Biochemist: The target is a PAS domain-containing protein from Polaribacter: MKALVLKSKQLLLTFSSLEKNHKLLTYISLLILTTSTYFLRNNSEILKIKFAALKERNRGVKQSMLIFNKNYESFPLPVWQKVKRGEQFILQYVNNAFVEQFGHSFDNDRYNLIGKNNFEAFPKKIAQKYYENDIVVSISGGSVESFPQFVDKNGITQNIKVLKWREIIKNKDTLVYGMVKEVLPLKTNQ

The starting binder is a nanobody, numbered sequentially along its chain: QVQLQESGGGLVQPGGSLRLSCAASGSLSDVLAAGWYRQTPGNQRELVATITSGDLTAYADSLKGRFTISRENAENTVYLQMNSLKPEDTAIYYCKYALLPPGGTLRAYWGQGTQVTVSS

This is the structural model for those sequences.
């Protein structure tokens, strides 16, 4: 009789301890879940705010670029503008005619190309020739006419007649402009 | 790493000539351009001349016809021939290489500089 009562007491204490541990684990789990959910939601809201601010700044920069180059935007020949940054020439603007002529290589979205250097935007051999001409133009005070190559939508290398010139903006930026004067037909050189 | 060794500087009288050379060694992949710059005390480095891997050359306007940049076909050495030297040409002359390493980011490497002094 006494041994059975002692066993029952031990069982009750064990059951109470298990129940207490289950309640404690439940409260800890709920605390972790609510804290994690709050943290994830708060970080998500911060990221949404930062993304919206970045998107609006990006829109403002794009609009300012178009306003700065408004005289080129409707010009009927392809025009582009690069800025010299250290040893690189970074594409900063292309006009609508450039997008119409060459848009196949960047999904007809000029912003897939803007911000890239020649080696990020074009095949290495072609990019190297573009870079050599950009160097010469950036140093020389006059305009330079050349016959560079580009690869068309069919993978065929073509020659174009290009005029390049530079403009030095007060406080140091060198801008390199290019314009396609003439596109040679596919029959000219394979 | 890329290492540049300039030589050919020194003291010369006005109207004299010097030939600077810059030998490059190390990991020289995809050299795109090389050139010469000069610096006087209290001023920024100014471009003197550049030559591309395709042998296109360009010169600062103020140096018209007096200086000639060239390179050896092996692309490891670039030269600056300086003729009709004037006291105003006194400066430290630096060579620079522009390389495209793997990964597509252009880098400039600079020499230590060589002194050119033009005085009577």
């Amino acid at each position: 009789m006494k041994a059975l009562v002692l066993k029952s007491k031990q069982l009750l204490l064990t059951f109470s301890s298990l129940e207490k541990n289950h309640k404690l684990l439940t409260y800890i789990s709920l605390l972790i879940l609510t804290t994690s959910t709050y943290f994830l939601r708060n970080n998500s809201e911060i990221l949404k705010i930062k993304f919206a601010a970045l998107k609006e700044r990006n829109r403002g920069v794009k609009q300012s670029m178009l306003i700065f180059n408004k005289n080129y935007e409707s010009f009927p020949l392809p025009v582009w503008q690069k800025v010299k940054r250290g040893e690189q020439f970074i594409l900063q603007y292309v006009n609508n005619a450039f997008v119409e002529q060459f848009g196949h290589s960047f999904d007809n979205d000029r912003y897939n190309l803007i911000g890239k250097n020649n080696f990020e935007a074009f095949p290495k051999k072609i990019a190297q020739k573009y870079y050599e001409n950009d160097i010469v133009v950036s140093i020389s005070g006059g305009s330079v006419e050349s016959f560079p190559q580009f690869v068309d939508k069919n993978g065929i290398t073509q020659n174009i007649k290009v005029l390049k010139w530079r403009e030095i903006i007060k406080n140091k930026d060198t801008l390199v402009y290019g314009m396609v004067k003439e596109v040679l037909p596919l029959k000219t050189n394979q | 790493q890329v290492q540049l060794q300039e030589s050919g500087g020194g003291l010369v009288q006005p109207g004299g000539s010097l030939r600077l050379s810059c030998a490059a060694s190390g990991s020289l992949s995809d050299v795109l351009a090389a050139g010469w710059y000069r610096q006087t005390p209290g001023n920024q480095r100014e471009l003197v001349a550049t030559i591309t891997s395709g042998d296109l050359t360009a010169y600062a306007d103020s140096l018209k016809g007096r200086f000639t940049i060239s390179r050896e076909n092996a692309e490891n050495t670039v030269y600056l021939q300086m003729n009709s030297l004037k006291p105003e040409d006194t400066a430290i002359y630096y060579c620079k290489y522009a390389l495209l390493p793997p990964g597509g980011t252009l880098r400039a490497y600079w020499g230590q500089g060589t002194q050119v002094t033009v005085s009577s």

Structural biologist: All structures and binding changes here are computed predictions, not laboratory measurements.

Biochemist: The first step is T50S, in the binder's CDR2, where threonine rests against target I139. What happens?

Structural biologist: Predicted binding is much weaker, and the starting design remains the reference. The complex cannot be modelled with confidence. Serine lacks threonine's methyl group, which may be needed beside that nonpolar isoleucine.

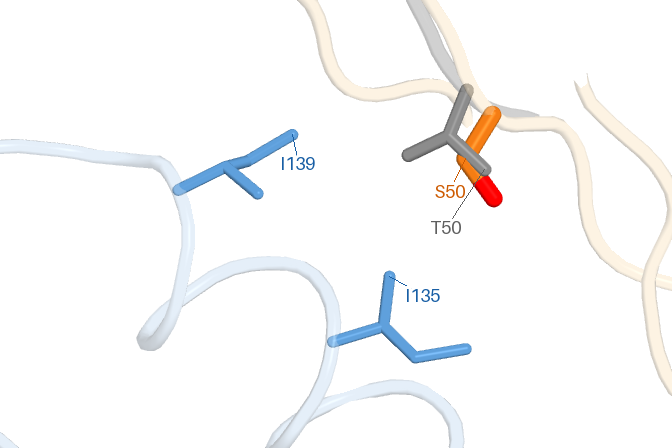
T50S near I135 and I139, with the old side chain gray, the new one orange and target residues blue. Dashes in these pictures mark polar contacts in a single prediction; a bond that most other predictions lack is treated as absent in the text.

Biochemist: In CDR3, L106 lies against target E87, Q88, F119 and Y131. What does L106N do?

Structural biologist: Predicted binding hardly changes, so the reference stays. Asparagine keeps only the F119 packing but hydrogen-bonds to the E87 backbone, while binder T105 gains a hydrogen bond to target N117. These polar contacts may offset the lost packing.

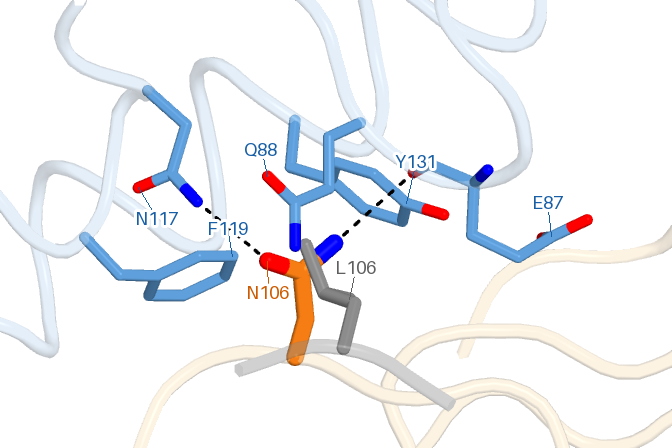
L106N with target E87, Q88, N117, F119 and Y131.

Biochemist: And T57L, at a CDR2 threonine that just grazes target V136?

Structural biologist: That is a predicted loss, and we keep threonine. No reliable binding pose emerges, so contacts cannot tell us why.

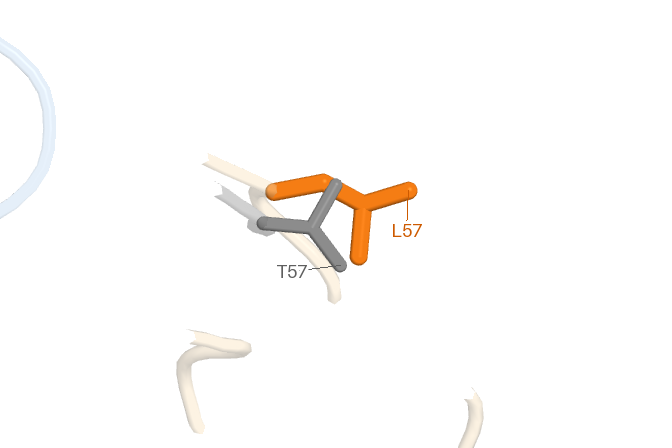
T57L, with no target residue close enough to show.

Biochemist: L100 in CDR3 leans on the ring of target F119. How does L100P fare?

Structural biologist: It is predicted to destabilize the complex greatly and is dropped. The pose becomes uncertain, but proline restricts the backbone and has less reach, so it may distort the loop or fall short of F119.

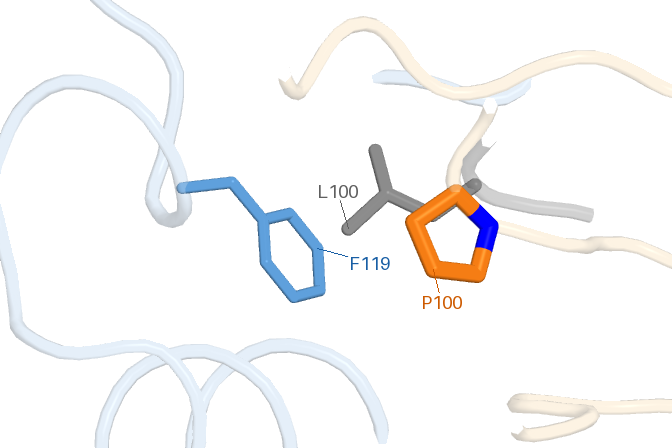
L100P beside target F119.

Biochemist: What about L100Y, at that same F119 contact?

Structural biologist: Predicted binding holds about level, and leucine stays. Tyrosine also meets F119, suggesting that either an aliphatic or an aromatic side chain can cover this ring.

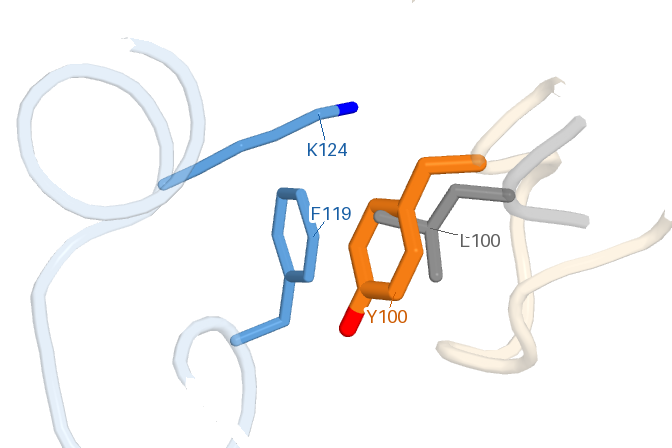
L100Y with target F119 and K124.

Biochemist: Next is P101R, at a CDR3 proline with no consistent target contact.

Structural biologist: Predicted binding is much stronger, and this becomes the reference. Arginine has no lasting contact either. Elsewhere, the backbone of binder G104 gains a hydrogen bond to target N117, while binder T52 loses one to target E132. Removing proline may let the loop settle differently, though the contacts don't fully explain so large an effect.

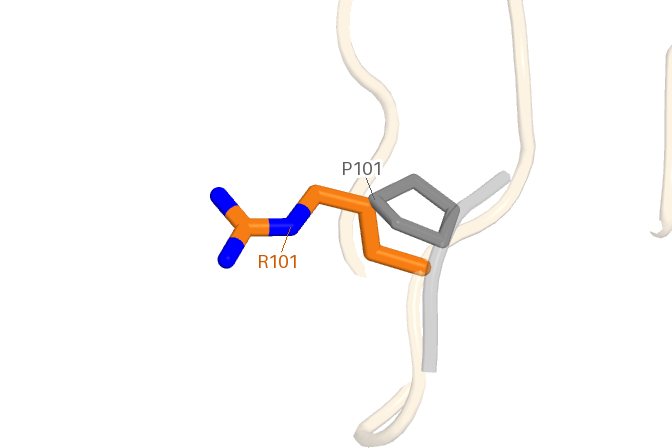
P101R, with no target residue near enough to draw.

Biochemist: In this reference, T50 only brushes target I135 and I139. What comes of T50V?

Structural biologist: It is predicted to be harmless, but offers no advantage and isn't kept. Valine nestles against both isoleucines. Considering serine too, I infer that threonine's branched shape matters more than its hydroxyl.

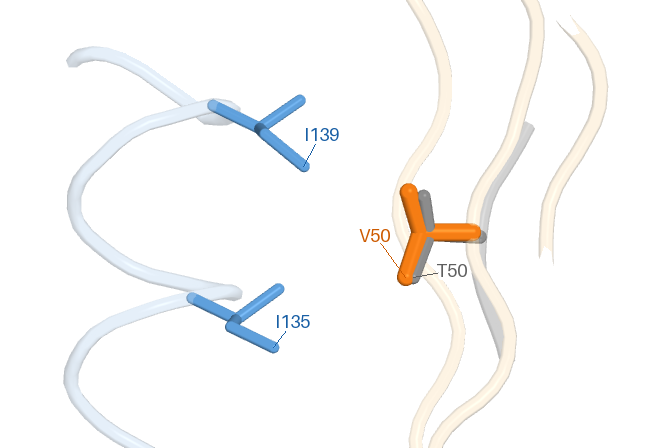
T50V beside target I135 and I139.

Biochemist: G104A changes the CDR3 glycine whose backbone bonds to target N117. What is the result?

Structural biologist: A predicted gain, so A104 joins R101 in the reference. The hydrogen bond survives, and alanine adds contact with target F119 and E120. Its methyl probably fills a small space, and may also steady the loop.

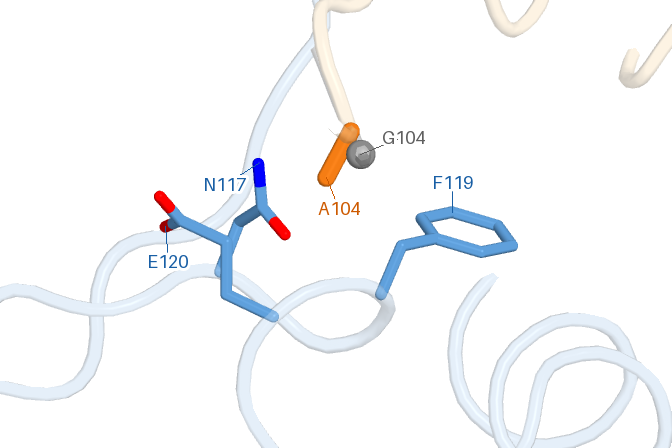
G104A with target N117, F119 and E120.

Biochemist: Back in CDR2, L56 sits against E132 and V136 on a target helix. How about L56W?

Structural biologist: The substitution is predicted to weaken binding sharply, so leucine remains. Tryptophan touches V136 but loses E132. Its broad, rigid ring probably cannot lie along the helix as leucine does.

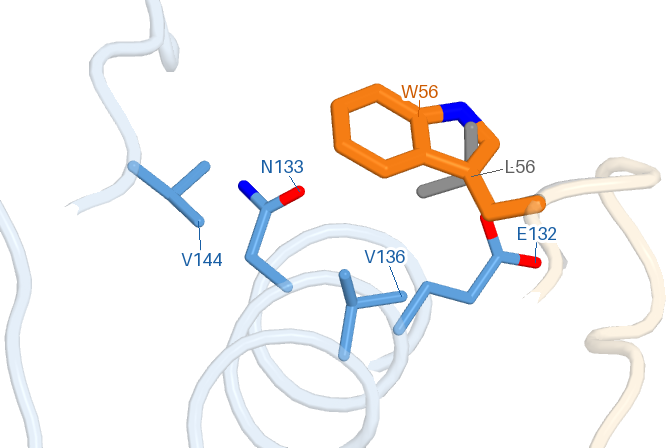
L56W with target E132, N133, V136 and V144.

Biochemist: S53, also in CDR2, hydrogen-bonds to target Q128 and E132. Does S53T change anything?

Structural biologist: Very little in predicted binding, and we retain serine. Threonine makes only glancing contact with both residues, so those hydrogen bonds may be dispensable.

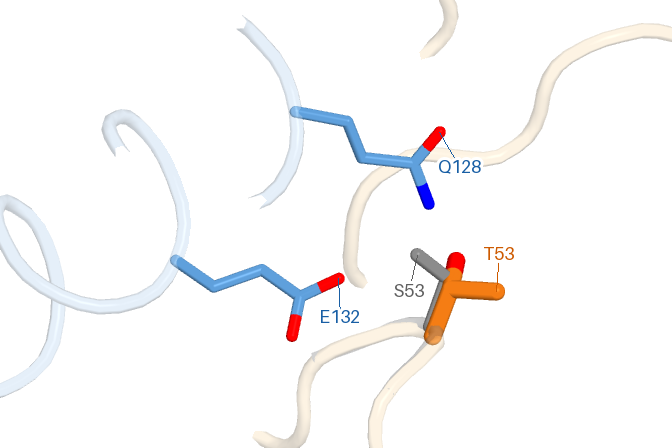
S53T beside target Q128 and E132.

Biochemist: Its neighbour G54 makes a backbone hydrogen bond to target E132. What happens with G54L?

Structural biologist: Predicted binding is weaker, leaving the reference unchanged. Leucine rests against E132, but the hydrogen bond disappears. This turn may need glycine's small size or flexibility to bring its backbone to the carboxylate.

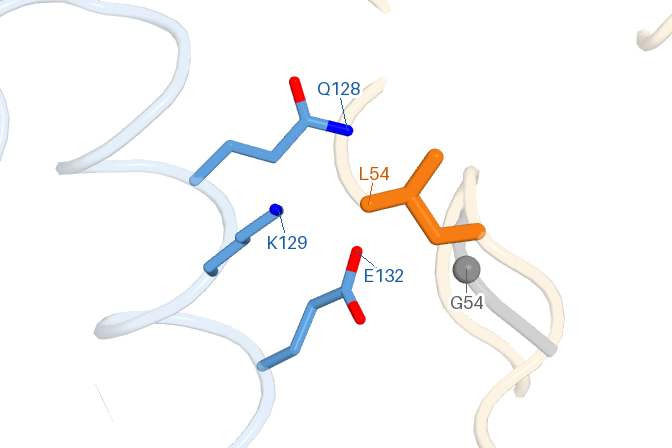
G54L with target Q128, K129 and E132.

Biochemist: And G54K, replacing the same glycine beside target E132?

Structural biologist: That brings a large predicted loss, and glycine stays. Lysine touches E132 without forming a salt bridge, and the backbone bond is again missing. An opposite charge apparently cannot replace that geometry, though the contacts don't explain why lysine fares worse than leucine.

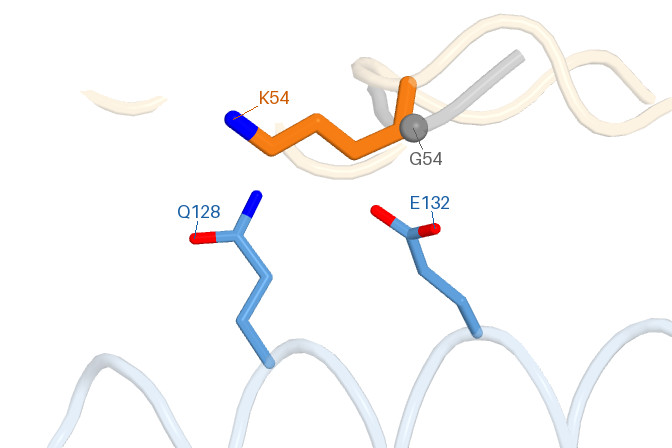
G54K near target Q128 and E132.

Biochemist: In CDR1, D30 forms a salt bridge with target K124. What does D30G do?

Structural biologist: The predicted effect is neutral, and it isn't adopted. Glycine makes no regular target contact, so the bridge seems to contribute little, perhaps because water competes for both charges.

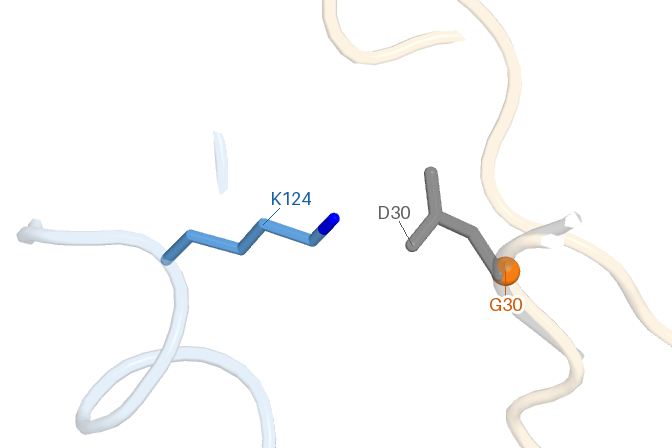
D30G near target K124.

Biochemist: A98 in CDR3 touches target E87. How does A98V turn out?

Structural biologist: It is predicted to stabilize the complex and enters the reference alongside R101 and A104. Valine touches the same E87, so no new partner explains the result. Its extra carbons may fit more snugly or support the loop.

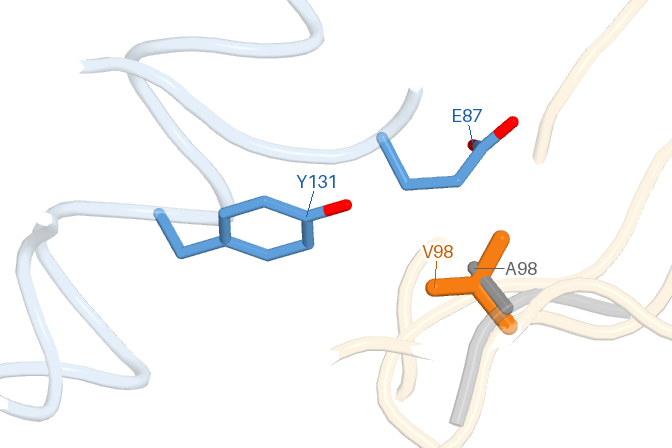
A98V with target E87 and Y131.

Biochemist: Now L106W, at the leucine lying among target E87, Q88, F119 and Y131.

Structural biologist: It is predicted to be very harmful, and the reference stands. Tryptophan keeps those partners, reaches target N117 and hydrogen-bonds to the E87 backbone. However, binder A108 loses contact with E87, and binder T52 loses its bond to target E132, which had returned in the reference. The bulky ring may displace the rest of the binder, whereas the smaller asparagine was tolerated.

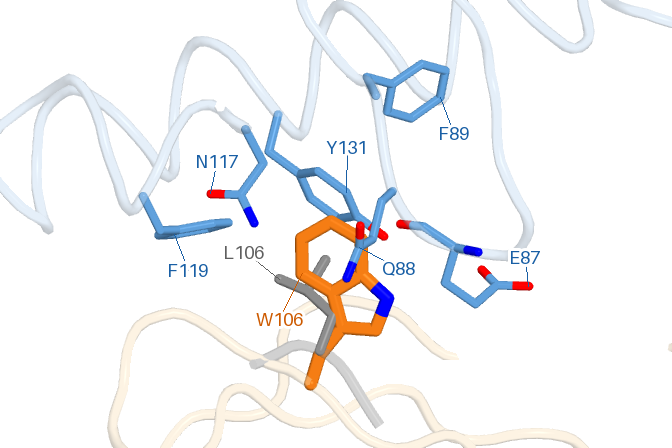
L106W among target E87, Q88, F89, N117, F119 and Y131.

Biochemist: L32 in CDR1 contacts target F119, Q128 and Y131. What about L32M?

Structural biologist: Predicted binding is essentially the same, so leucine is retained. Methionine meets all three residues, presumably because it is similarly sized and nonpolar.

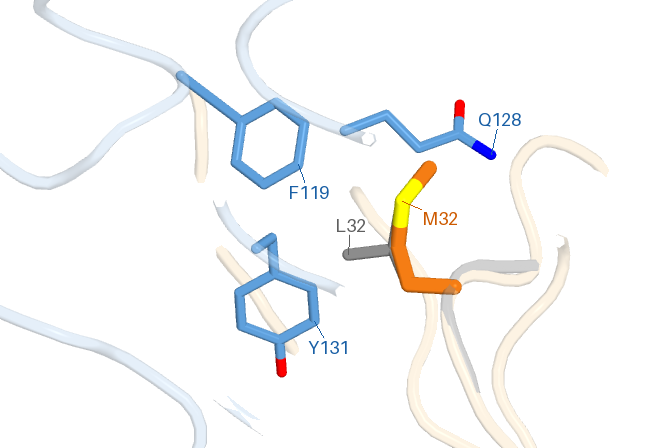
L32M with target F119, Q128 and Y131.

Biochemist: A58H replaces a CDR2 alanine tucked against target I139. What follows?

Structural biologist: Predicted binding falls steeply, and alanine stays. Histidine touches I139 and also target S140, while binder T52 loses its hydrogen bond to target E132. The ring probably crowds the helix and shifts CDR2.

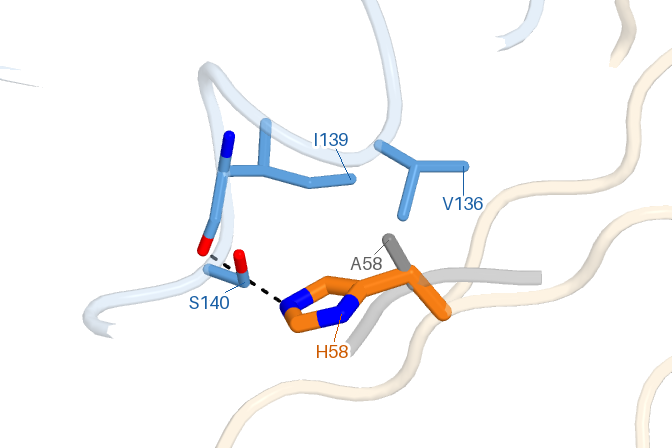
A58H with target V136, I139 and S140.

Biochemist: And Y59F, at a CDR2 tyrosine that only skims target I139?

Structural biologist: There is no appreciable predicted change, and it isn't carried forward. Phenylalanine makes the same faint contact, suggesting the hydroxyl does little here.

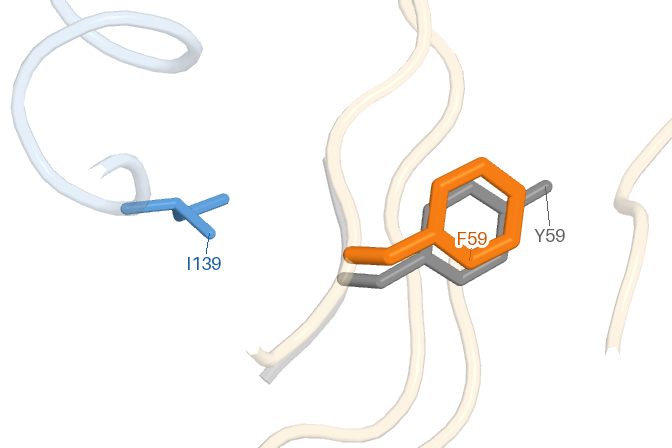
Y59F near target I139.

Biochemist: Which design is best overall?

Structural biologist: The one carrying A98V, P101R and G104A, all in CDR3. Its interface is confidently modelled, and its predicted binding is much stronger than at the start: QVQLQESGGGLVQPGGSLRLSCAASGSLSDVLAAGWYRQTPGNQRELVATITSGDLTAYADSLKGRFTISRENAENTVYLQMNSLKPEDTAIYYCKYVLLRPGATLRAYWGQGTQVTVSS

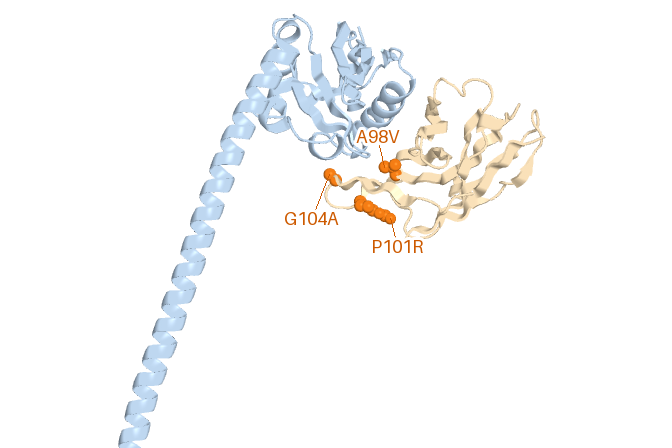
The whole final complex, with the target pale blue, the binder pale orange and side chains changed from the start as orange spheres.

Biochemist: So what does this target want from a binder?

Structural biologist: The predictions favor close, modestly sized contacts in two areas. Around target E87, F119 and Y131, they favor leucine or methionine at binder position 32, valine at 98, leucine or tyrosine at 100, and alanine at 104, whose backbone bonds to target N117. Position 106 accepts leucine or asparagine. At 101, arginine is preferred to proline, apparently indirectly.

Along the target helix bearing E132, V136 and I139, they favor threonine or valine at binder position 50, glycine at 54, leucine at 56 and alanine at 58. The salt bridge from binder D30 and the hydrogen bonds from S53 each look less important.

They disfavor serine at 50, leucine at 57, proline at 100, long side chains at 54, and bulky rings at 56, 58 and 106, even when a ring reaches more of the target.